# Shaping a minibinder against a bacterial deaminase-reductase domain protein

The target is a bacterial bifunctional deaminase-reductase C-terminal domain-containing protein from Gammaproteobacteria, and the sequence here may be a single domain of it. The site is mainly helical, mixing hydrophobic side chains with several glutamates.

Target sequence: MANLIYYLNMTLNGHYYHEDADVDQEHHEYALELLHGSEALILGRHTYDLFAAFWPEAATRKDLPKFMQYLAMELQSIPKRVVTTRPLELPWQNTEALKGPDTENTRQFLSGIHGNVVLFGSPALAASLADANLINEYQFLLEPFISTQGKQAFDDANVWQRLMLLDARRLNRDVMLLRYAPGP

The starting minibinder has 94 residues: MSEEMRKELIELIEEKLDEFLEAYEEGDEEAMEEVPEETAKEIVEIGKKYGYELSFDDLYIIFRKQKNLVDVAYGEKDFLVDQIVFIIERRFFN

A model of the two together, with the target as the first chain:
Amino acid sequence: MANLIYYLNMTLNGHYYHEDADVDQEHHEYALELLHGSEALILGRHTYDLFAAFWPEAATRKDLPKFMQYLAMELQSIPKRVVTTRPLELPWQNTEALKGPDTENTRQFLSGIHGNVVLFGSPALAASLADANLINEYQFLLEPFISTQGKQAFDDANVWQRLMLLDARRLNRDVMLLRYAPGP
Amino acid sequence: MSEEMRKELIELIEEKLDEFLEAYEEGDEEAMEEVPEETAKEIVEIGKKYGYELSFDDLYIIFRKQKNLVDVAYGEKDFLVDQIVFIIERRFFN
């Protein structure tokens, strides 16, 4: 059974899917480290659409900063699973669909893996997997912004969950990494 | 880490990636499994030489996926070496 890590970068006021060039380096460098240590990446459909619009082309862009080129290559090489209810063209290399919304197909996928699997974004998917007792660790990258745009993390969550702090550290400037496990 | 340690790591990683690429081109699956483990073990020894106790398990995680990276970046050896060194520096020395 894989060790499933839920990873979410968000602003101080809880927004995700935001674009701010000033902090992208810090979270991209950490994401590179996390992905390199992981066996697979799980994405929700919306997160997949966002990633697939940029990262496959980024893998060929020599004009990007080195950390972007490294991250693009990691994302290209890692086995990816997209949780979706609709047929999708998945043109990105190493990508397969997992039929949702129930968690059984994801559980079966995780059962065949030893090591870390990362879920990026998609707080609603994360809530469903948490309810199924499939998430072993939560990692939040807390970015130093109070944003007025973006989606509110966990807005659709209906389940109260207590978490236990495992670690809190400052990355390299103003970004905090917070690591949590499910509480007792 | 010191410049001397960094140079020694780069040289080892280059050498081991060459061994891996030979195994990859020949389809030698046993060697493709063994070289990553050997690389992690040798980096542990380099770490001890410079006063660091680096975890074998954490290093092995970095190298066990080498085939996946080579599959998408075949022919980009220098890029792969730089990426691996960057990850090691970030994980163990930041």
């Amino acid at each position: 059974m894989a060790n499933l890590i839920y990873y979410l970068n968000m602003t101080l006021n809880g927004h995700y899917y935001h674009e701010d060039a000033d902090v992208d380096q810090e979270h991209h460098e950490y994401a590179l480290e996390l992905l390199h240590g992981s066996e697979a990446l799980i994405l929700g459909r919306h997160t997949y659409d966002l990633f697939a619009a940029f990262w496959p082309e980024a893998a060929t862009r020599k004009d990007l900063p080195k950390f972007m080129q490294y991250l693009a290559m990691e994302l290209q090489s890692i086995p990816k699973r997209v949780v979706t209810t609709r047929p999708l063209e998945l043109p990105w290399q190493n990508t397969e669909a997992l039929k949702g919304p129930d968690t059984e197909n994801t559980r079966q996928f995780l059962s065949g893996i030893h090591g870390n699997v990362v879920l990026f974004g998609s707080p609603a998917l994360a809530a469903s997997l948490a309810d199924a007792n499939l998430i072993n660790e939560y990692q939040f990258l807390l970015e130093p912004f109070i944003s007025t745009q973006g989606k509110q993390a966990f807005d659709d969550a209906n389940v109260w969950q207590r978490l236990m702090l495992l670690d809190a550290r400052r990355l390299n400037r103003d970004v905090m990494l917070l690591r949590y496990a499910p509480g007792p | 880490m010191s410049e001397e340690m960094r140079k020694e790591l780069i040289e080892l990683i280059e050498e081991k990636l060459d061994e891996f690429l030979e195994a990859y081109e020949e389809g030698d699956e046993e060697a493709m499994e063994e070289v990553p483990e050997e690389t992690a073990k040798e980096i542990v020894e380099i770490g001890k030489k410079y006063g660091y106790e680096l975890s074998f398990d954490d290093l092995y995680i970095i190298f066990r996926k080498q085939k996946n990276l080579v599959d998408v970046a075949y022919g980009e050896k220098d890029f792969l070496v730089d990426q691996i060194v960057f990850i090691i520096e970030r994980r163990f020395f930041n």

The structures and binding effects described here all come from model predictions, and none is an experimental measurement.

The binder meets the target through helices 3 and 4 and the loop between them. Every mutation is in the binder, and each variant is built on and compared with the current lead, initially the starting design.

## The charged edges and helix 3

What happens with I62->V in helix 3, together with I87->E and R90->E in helix 4? The variant ranks lower, and the model cannot place it reliably. In the lead, I62 and I87 rest against target H36, while R90 forms salt bridges with target E29 and E33. New glutamates may be repelled there, though no mutation is isolated.

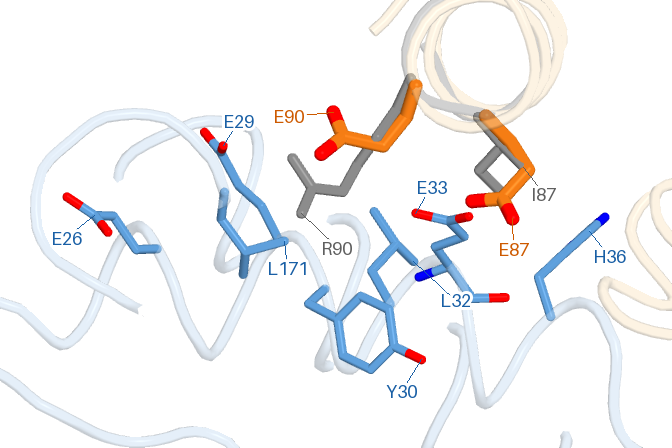
R90->E and I87->E, overlaid on the earlier pose near target E29, E33 and H36, with old side chains gray, new ones orange and target residues blue. Here and below, any dashes link polar atoms that lie close in one sampled model; the text goes by what most predictions agree on, which may be fewer bonds.

How about R64->K in helix 3, with D82->G and R91->L in helix 4? The predicted effect is negative, and the binding geometry becomes uncertain. R64 originally pairs with target E39, while D82 and R91 only graze the target. Lysine's shorter reach or glycine's tendency to loosen helices could contribute.

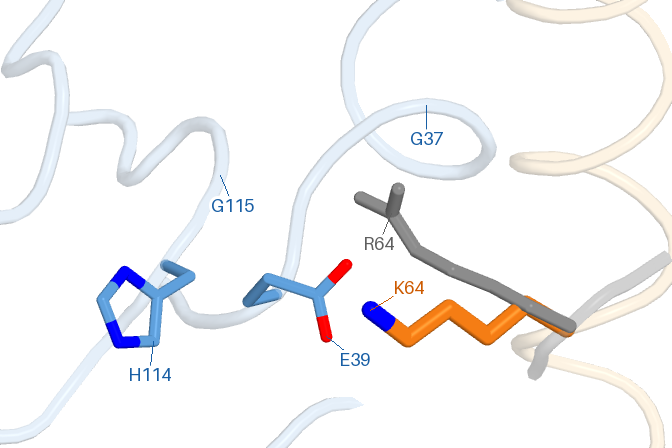
R64->K, overlaid on the earlier pose near target G37 and E39.

What does V72->H do at the end of helix 3? The ranking hardly moves. Valine lies against target M73, Q76 and S77; histidine keeps S77, reaches target N94 and hydrogen-bonds to target Q93. Binder E76 also loses its salt bridge to target K62, so gains and losses may cancel.

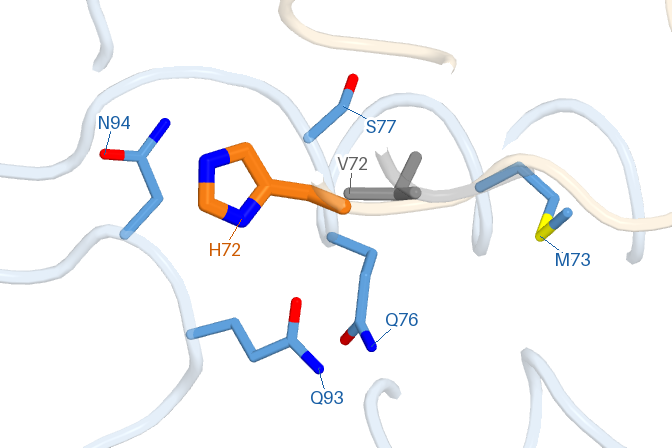
V72->H among target M73, Q76, S77, Q93 and N94.

And R64->F alone? It scores below the lead, with no dependable placement. Phenylalanine cannot reproduce arginine's salt bridge to target E39, which suggests that this pairing helps position helix 3.

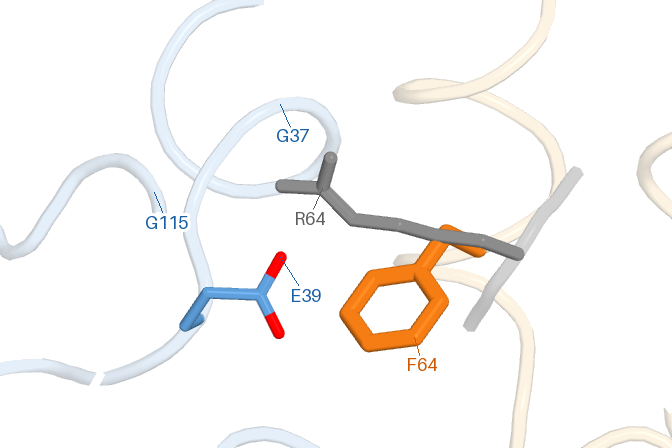
R64->F, overlaid on the earlier pose near target G37 and E39.

## The face of helix 4 and its neighbors

What follows from Q83->M in helix 4? The variant comes out far ahead in the prediction and becomes the current lead. Glutamine touches target Y70 and hydrogen-bonds to target E74. Methionine gives up that bond but packs against both residues and target M73, while binder R91 gains contact with target E33. A flexible, nonpolar side chain seems to suit this largely hydrophobic patch.

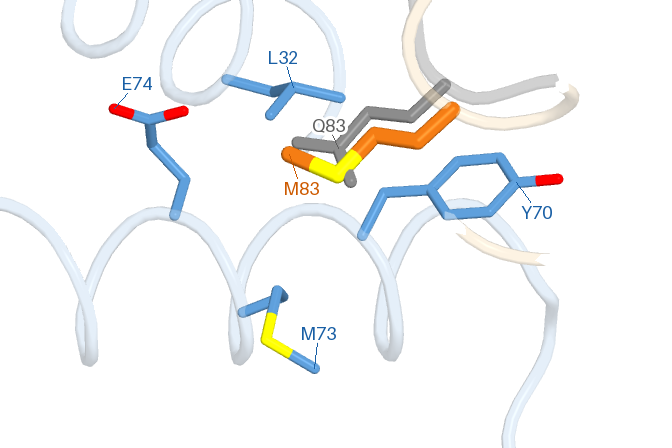
Q83->M beside target Y70, M73 and E74.

What if helix 4 now takes M83->R, F86->Y and R90->Q? This variant ranks far lower, and its position is unresolved. It puts a charge where methionine packs, adds a hydroxyl to the ring lying against target L32, F67 and Y70, and removes R90's charge. Any of these could be costly.

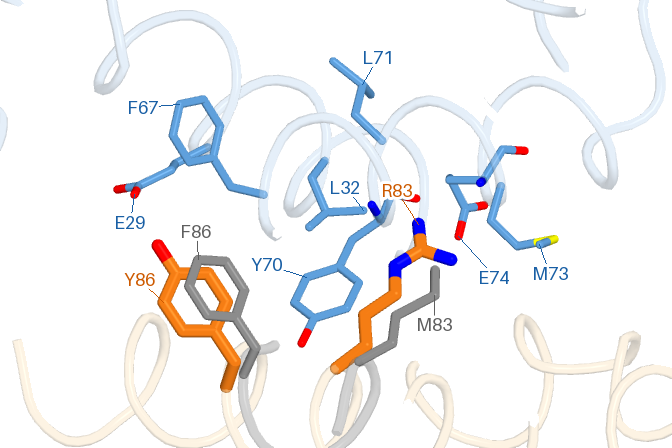
M83->R and F86->Y, overlaid on the earlier pose near target L32, F67, Y70 and M73.

How does Q66->F in helix 3 fare with L80->I and R91->K in helix 4? The combination is expected to enhance affinity, and all three mutations enter the current lead. Positions 66 and 80 make no stable target contact before or after, and K91 only brushes target E33, where arginine packs. Binder K65 gains packing against target H36, but the contacts offer no clear explanation.

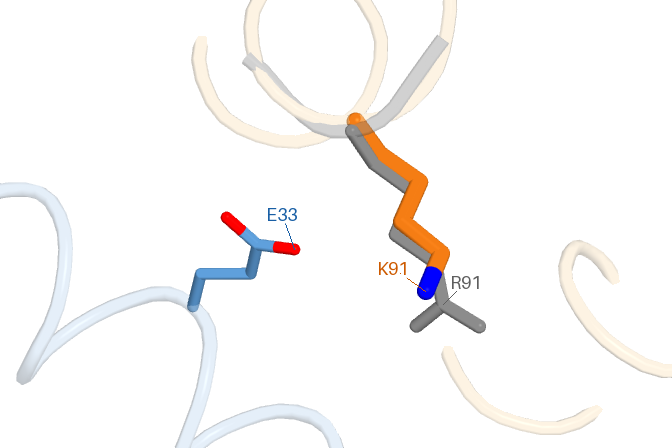
R91->K beside target E33.

Does I61->V in helix 3 change the prediction? The variant ranks about level, so the lead keeps isoleucine. Both side chains sit against target G37, and the extra carbon appears dispensable.

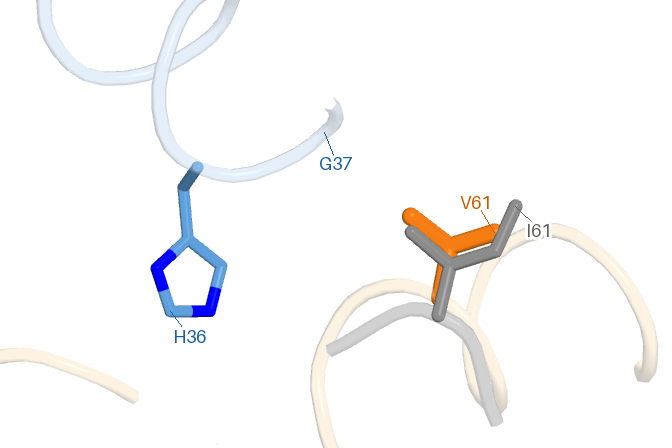
I61->V beside target H36 and G37.

Where do F79->N, M83->E and K91->S leave the design? It falls far behind in the prediction, without a trustworthy pose. In the lead, F79 and M83 both cover target Y70 and M73. Polar replacements probably weaken that packing, and E83 could repel target E74, although the three effects cannot be separated.

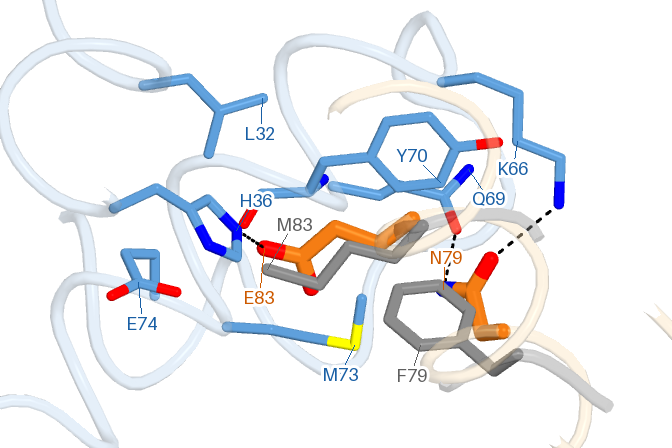
M83->E and F79->N near target Q69, Y70, M73 and E74.

What comes of L69->D in helix 3, combined with R90->E and K91->E? The predicted effect is strongly negative, and no reliable complex emerges. The lead's R90 pairs with target E29 and E33, with K91 close by, so reversing both charges plausibly causes repulsion. Aspartate also adds charge where L69 skims target H36, M73 and S77.

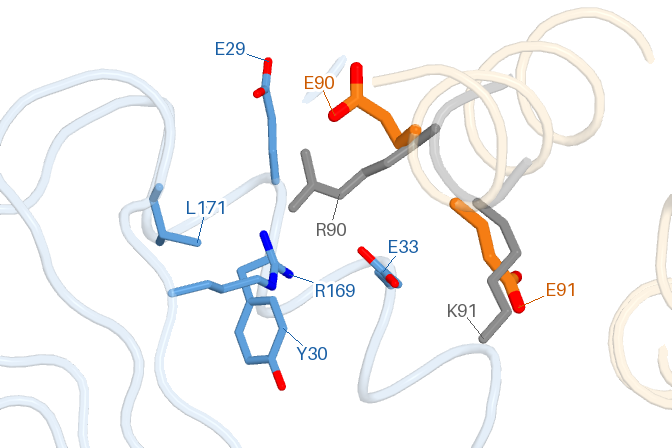
R90->E and K91->E near target E29, E33 and R169.

What about L69->A and R90->H, with E76->D in the loop? The variant scores far below the lead. H90 touches and hydrogen-bonds to target E29 but forms neither of arginine's salt bridges. A69 has no lasting target contact, D76 remains marginal, and M83 loses target E74. New contacts from binder V72 to target M73 and binder K91 to target E33 apparently fail to compensate. Losing arginine is a plausible cause, though it is not tested alone.

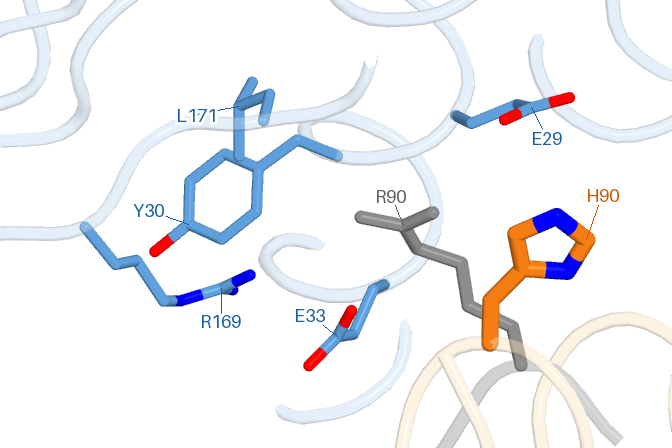
R90->H near target E29, E33 and R169.

## Across both helices and their connecting loop

What is the effect of I62->P in helix 3? It is expected to reduce affinity sharply. Proline still packs against target H36, but isoleucine's backbone hydrogen bond to that residue disappears. Proline lacks a backbone NH and tends to distort helices, so altered backbone geometry is a likely reason.

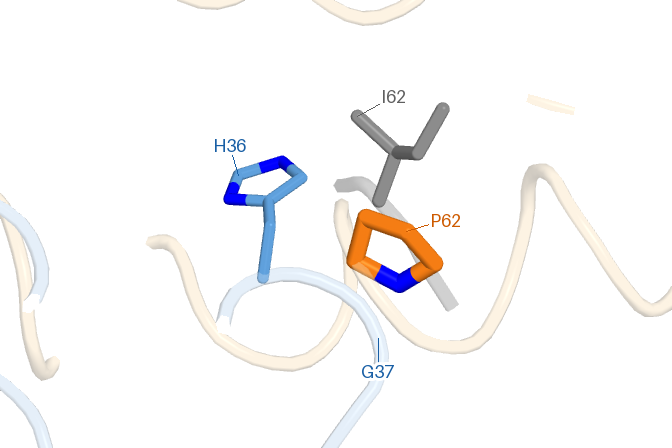
I62->P beside target H36 and G37.

How does F79->L in helix 4 compare? It comes out roughly even and is not kept. Leucine contacts target Q69, Y70 and M73, just as phenylalanine does, suggesting that a ring is optional. Binder L69 and I80 gain contact with target M73, and binder E76 pairs with target K62, while M83 loses target E74.

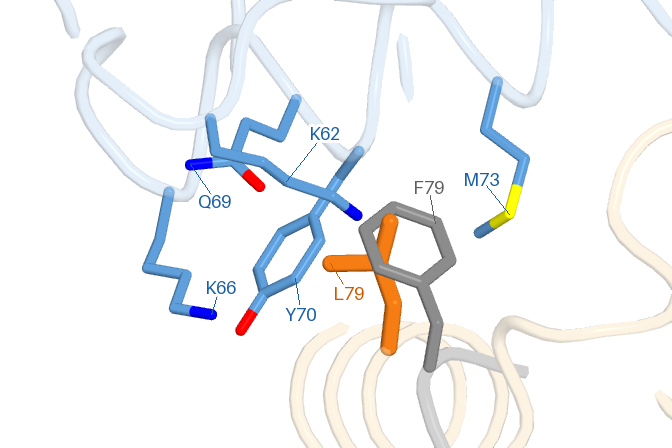
F79->L beside target Q69, Y70 and M73.

What happens when I61->V and I62->T accompany F86->K? The variant ranks much lower and cannot be docked with confidence. Since I61->V alone is neutral, suspicion falls on the other two. Lysine replaces a ring nestled against target L32, F67 and Y70, and threonine is more polar than the isoleucine lying on target H36.

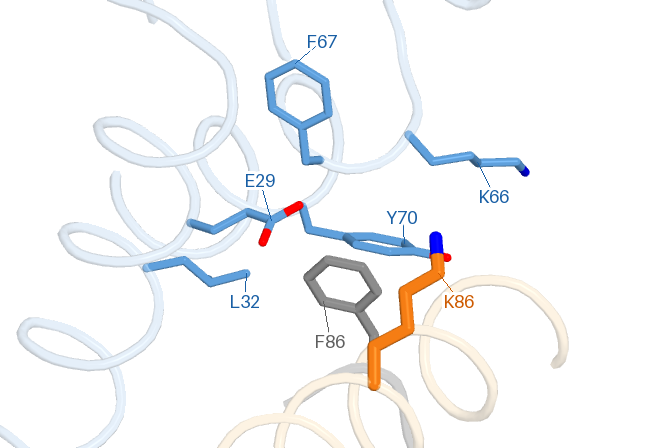
F86->K, overlaid on the earlier pose near target L32, F67 and Y70.

What should we expect from D82->I in helix 4? Its predicted effect is strongly negative. Either residue merely grazes target Y70, so the contacts do not explain the result.

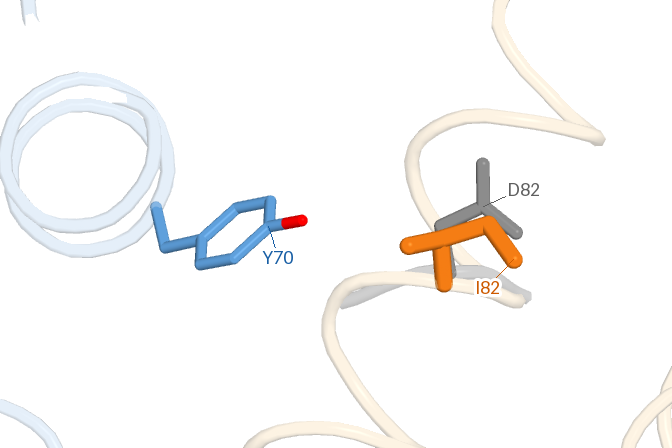
D82->I beside target Y70.

And L69->F in helix 3? It comes out far behind in the prediction. Phenylalanine packs against target H36, M73, E74 and S77, where leucine makes only glancing contact. Binder V72 gains target Q93, while M83 loses target E74, a loss also seen with the neutral F79->L. The ring may crowd its neighbors, but the contacts leave the cause open.

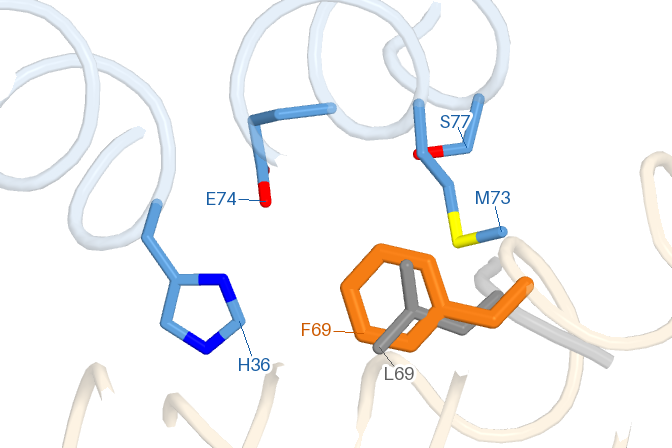
L69->F among target H36, M73, E74 and S77.

What does E76->L do in the loop? The ranking is essentially unchanged, and the lead stands. A faint contact with target K62 gives way to a faint one with target M73, consistent with a peripheral position.

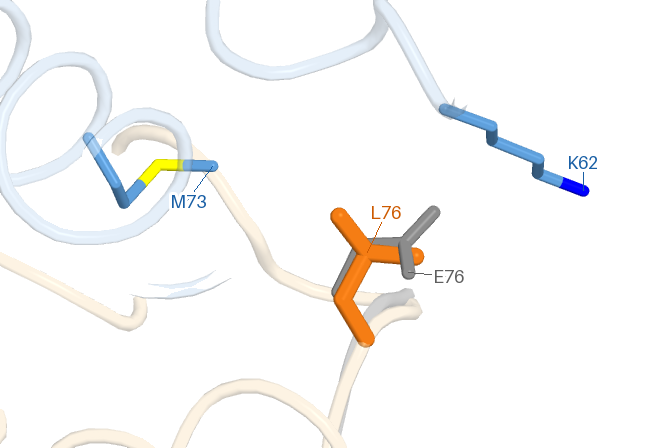
E76->L near target K62 and M73.

## The whole interface

The best design carries Q66->F, L80->I, Q83->M and R91->K. It ranks far higher than the starting design, and its interface is predicted with confidence.

Final sequence: MSEEMRKELIELIEEKLDEFLEAYEEGDEEAMEEVPEETAKEIVEIGKKYGYELSFDDLYIIFRKFKNLVDVAYGEKDFIVDMIVFIIERKFFN

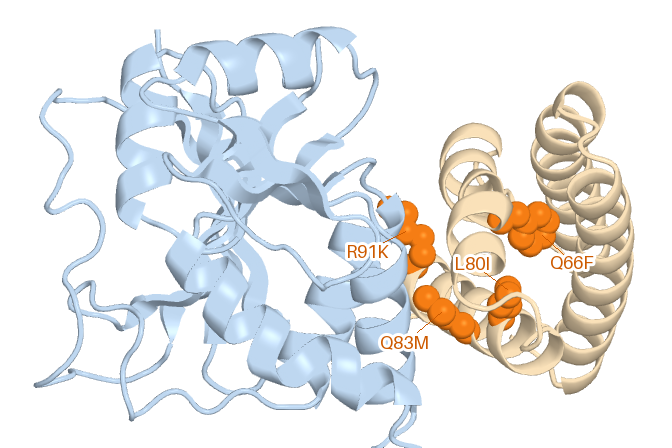
The final complex, with the target pale blue, the binder pale orange and side chains that differ from the start as orange spheres.

The predictions favor a hydrophobic face on binder helix 4. Methionine at 83, against target Y70, M73 and E74, is the clearest single gain. Position 79 accepts phenylalanine or leucine. F86 and I87 cover target L32 and its neighbors, although their replacements are tested only alongside other mutations.

Around that face, the predictions favor positive side chains opposite the target's glutamates: binder R64 at target E39, K65 at target E74, and R90 at target E29 and E33. In helix 3, I62 supplies packing and a backbone hydrogen bond to target H36, while K65 also hydrogen-bonds to the nearby target backbone. Binder positions 61, 72 and 76 tolerate the single mutations tried.

The predictions argue against new acidic residues facing those glutamates, charges in the hydrophobic face, proline at 62, phenylalanine at 69 and isoleucine at 82.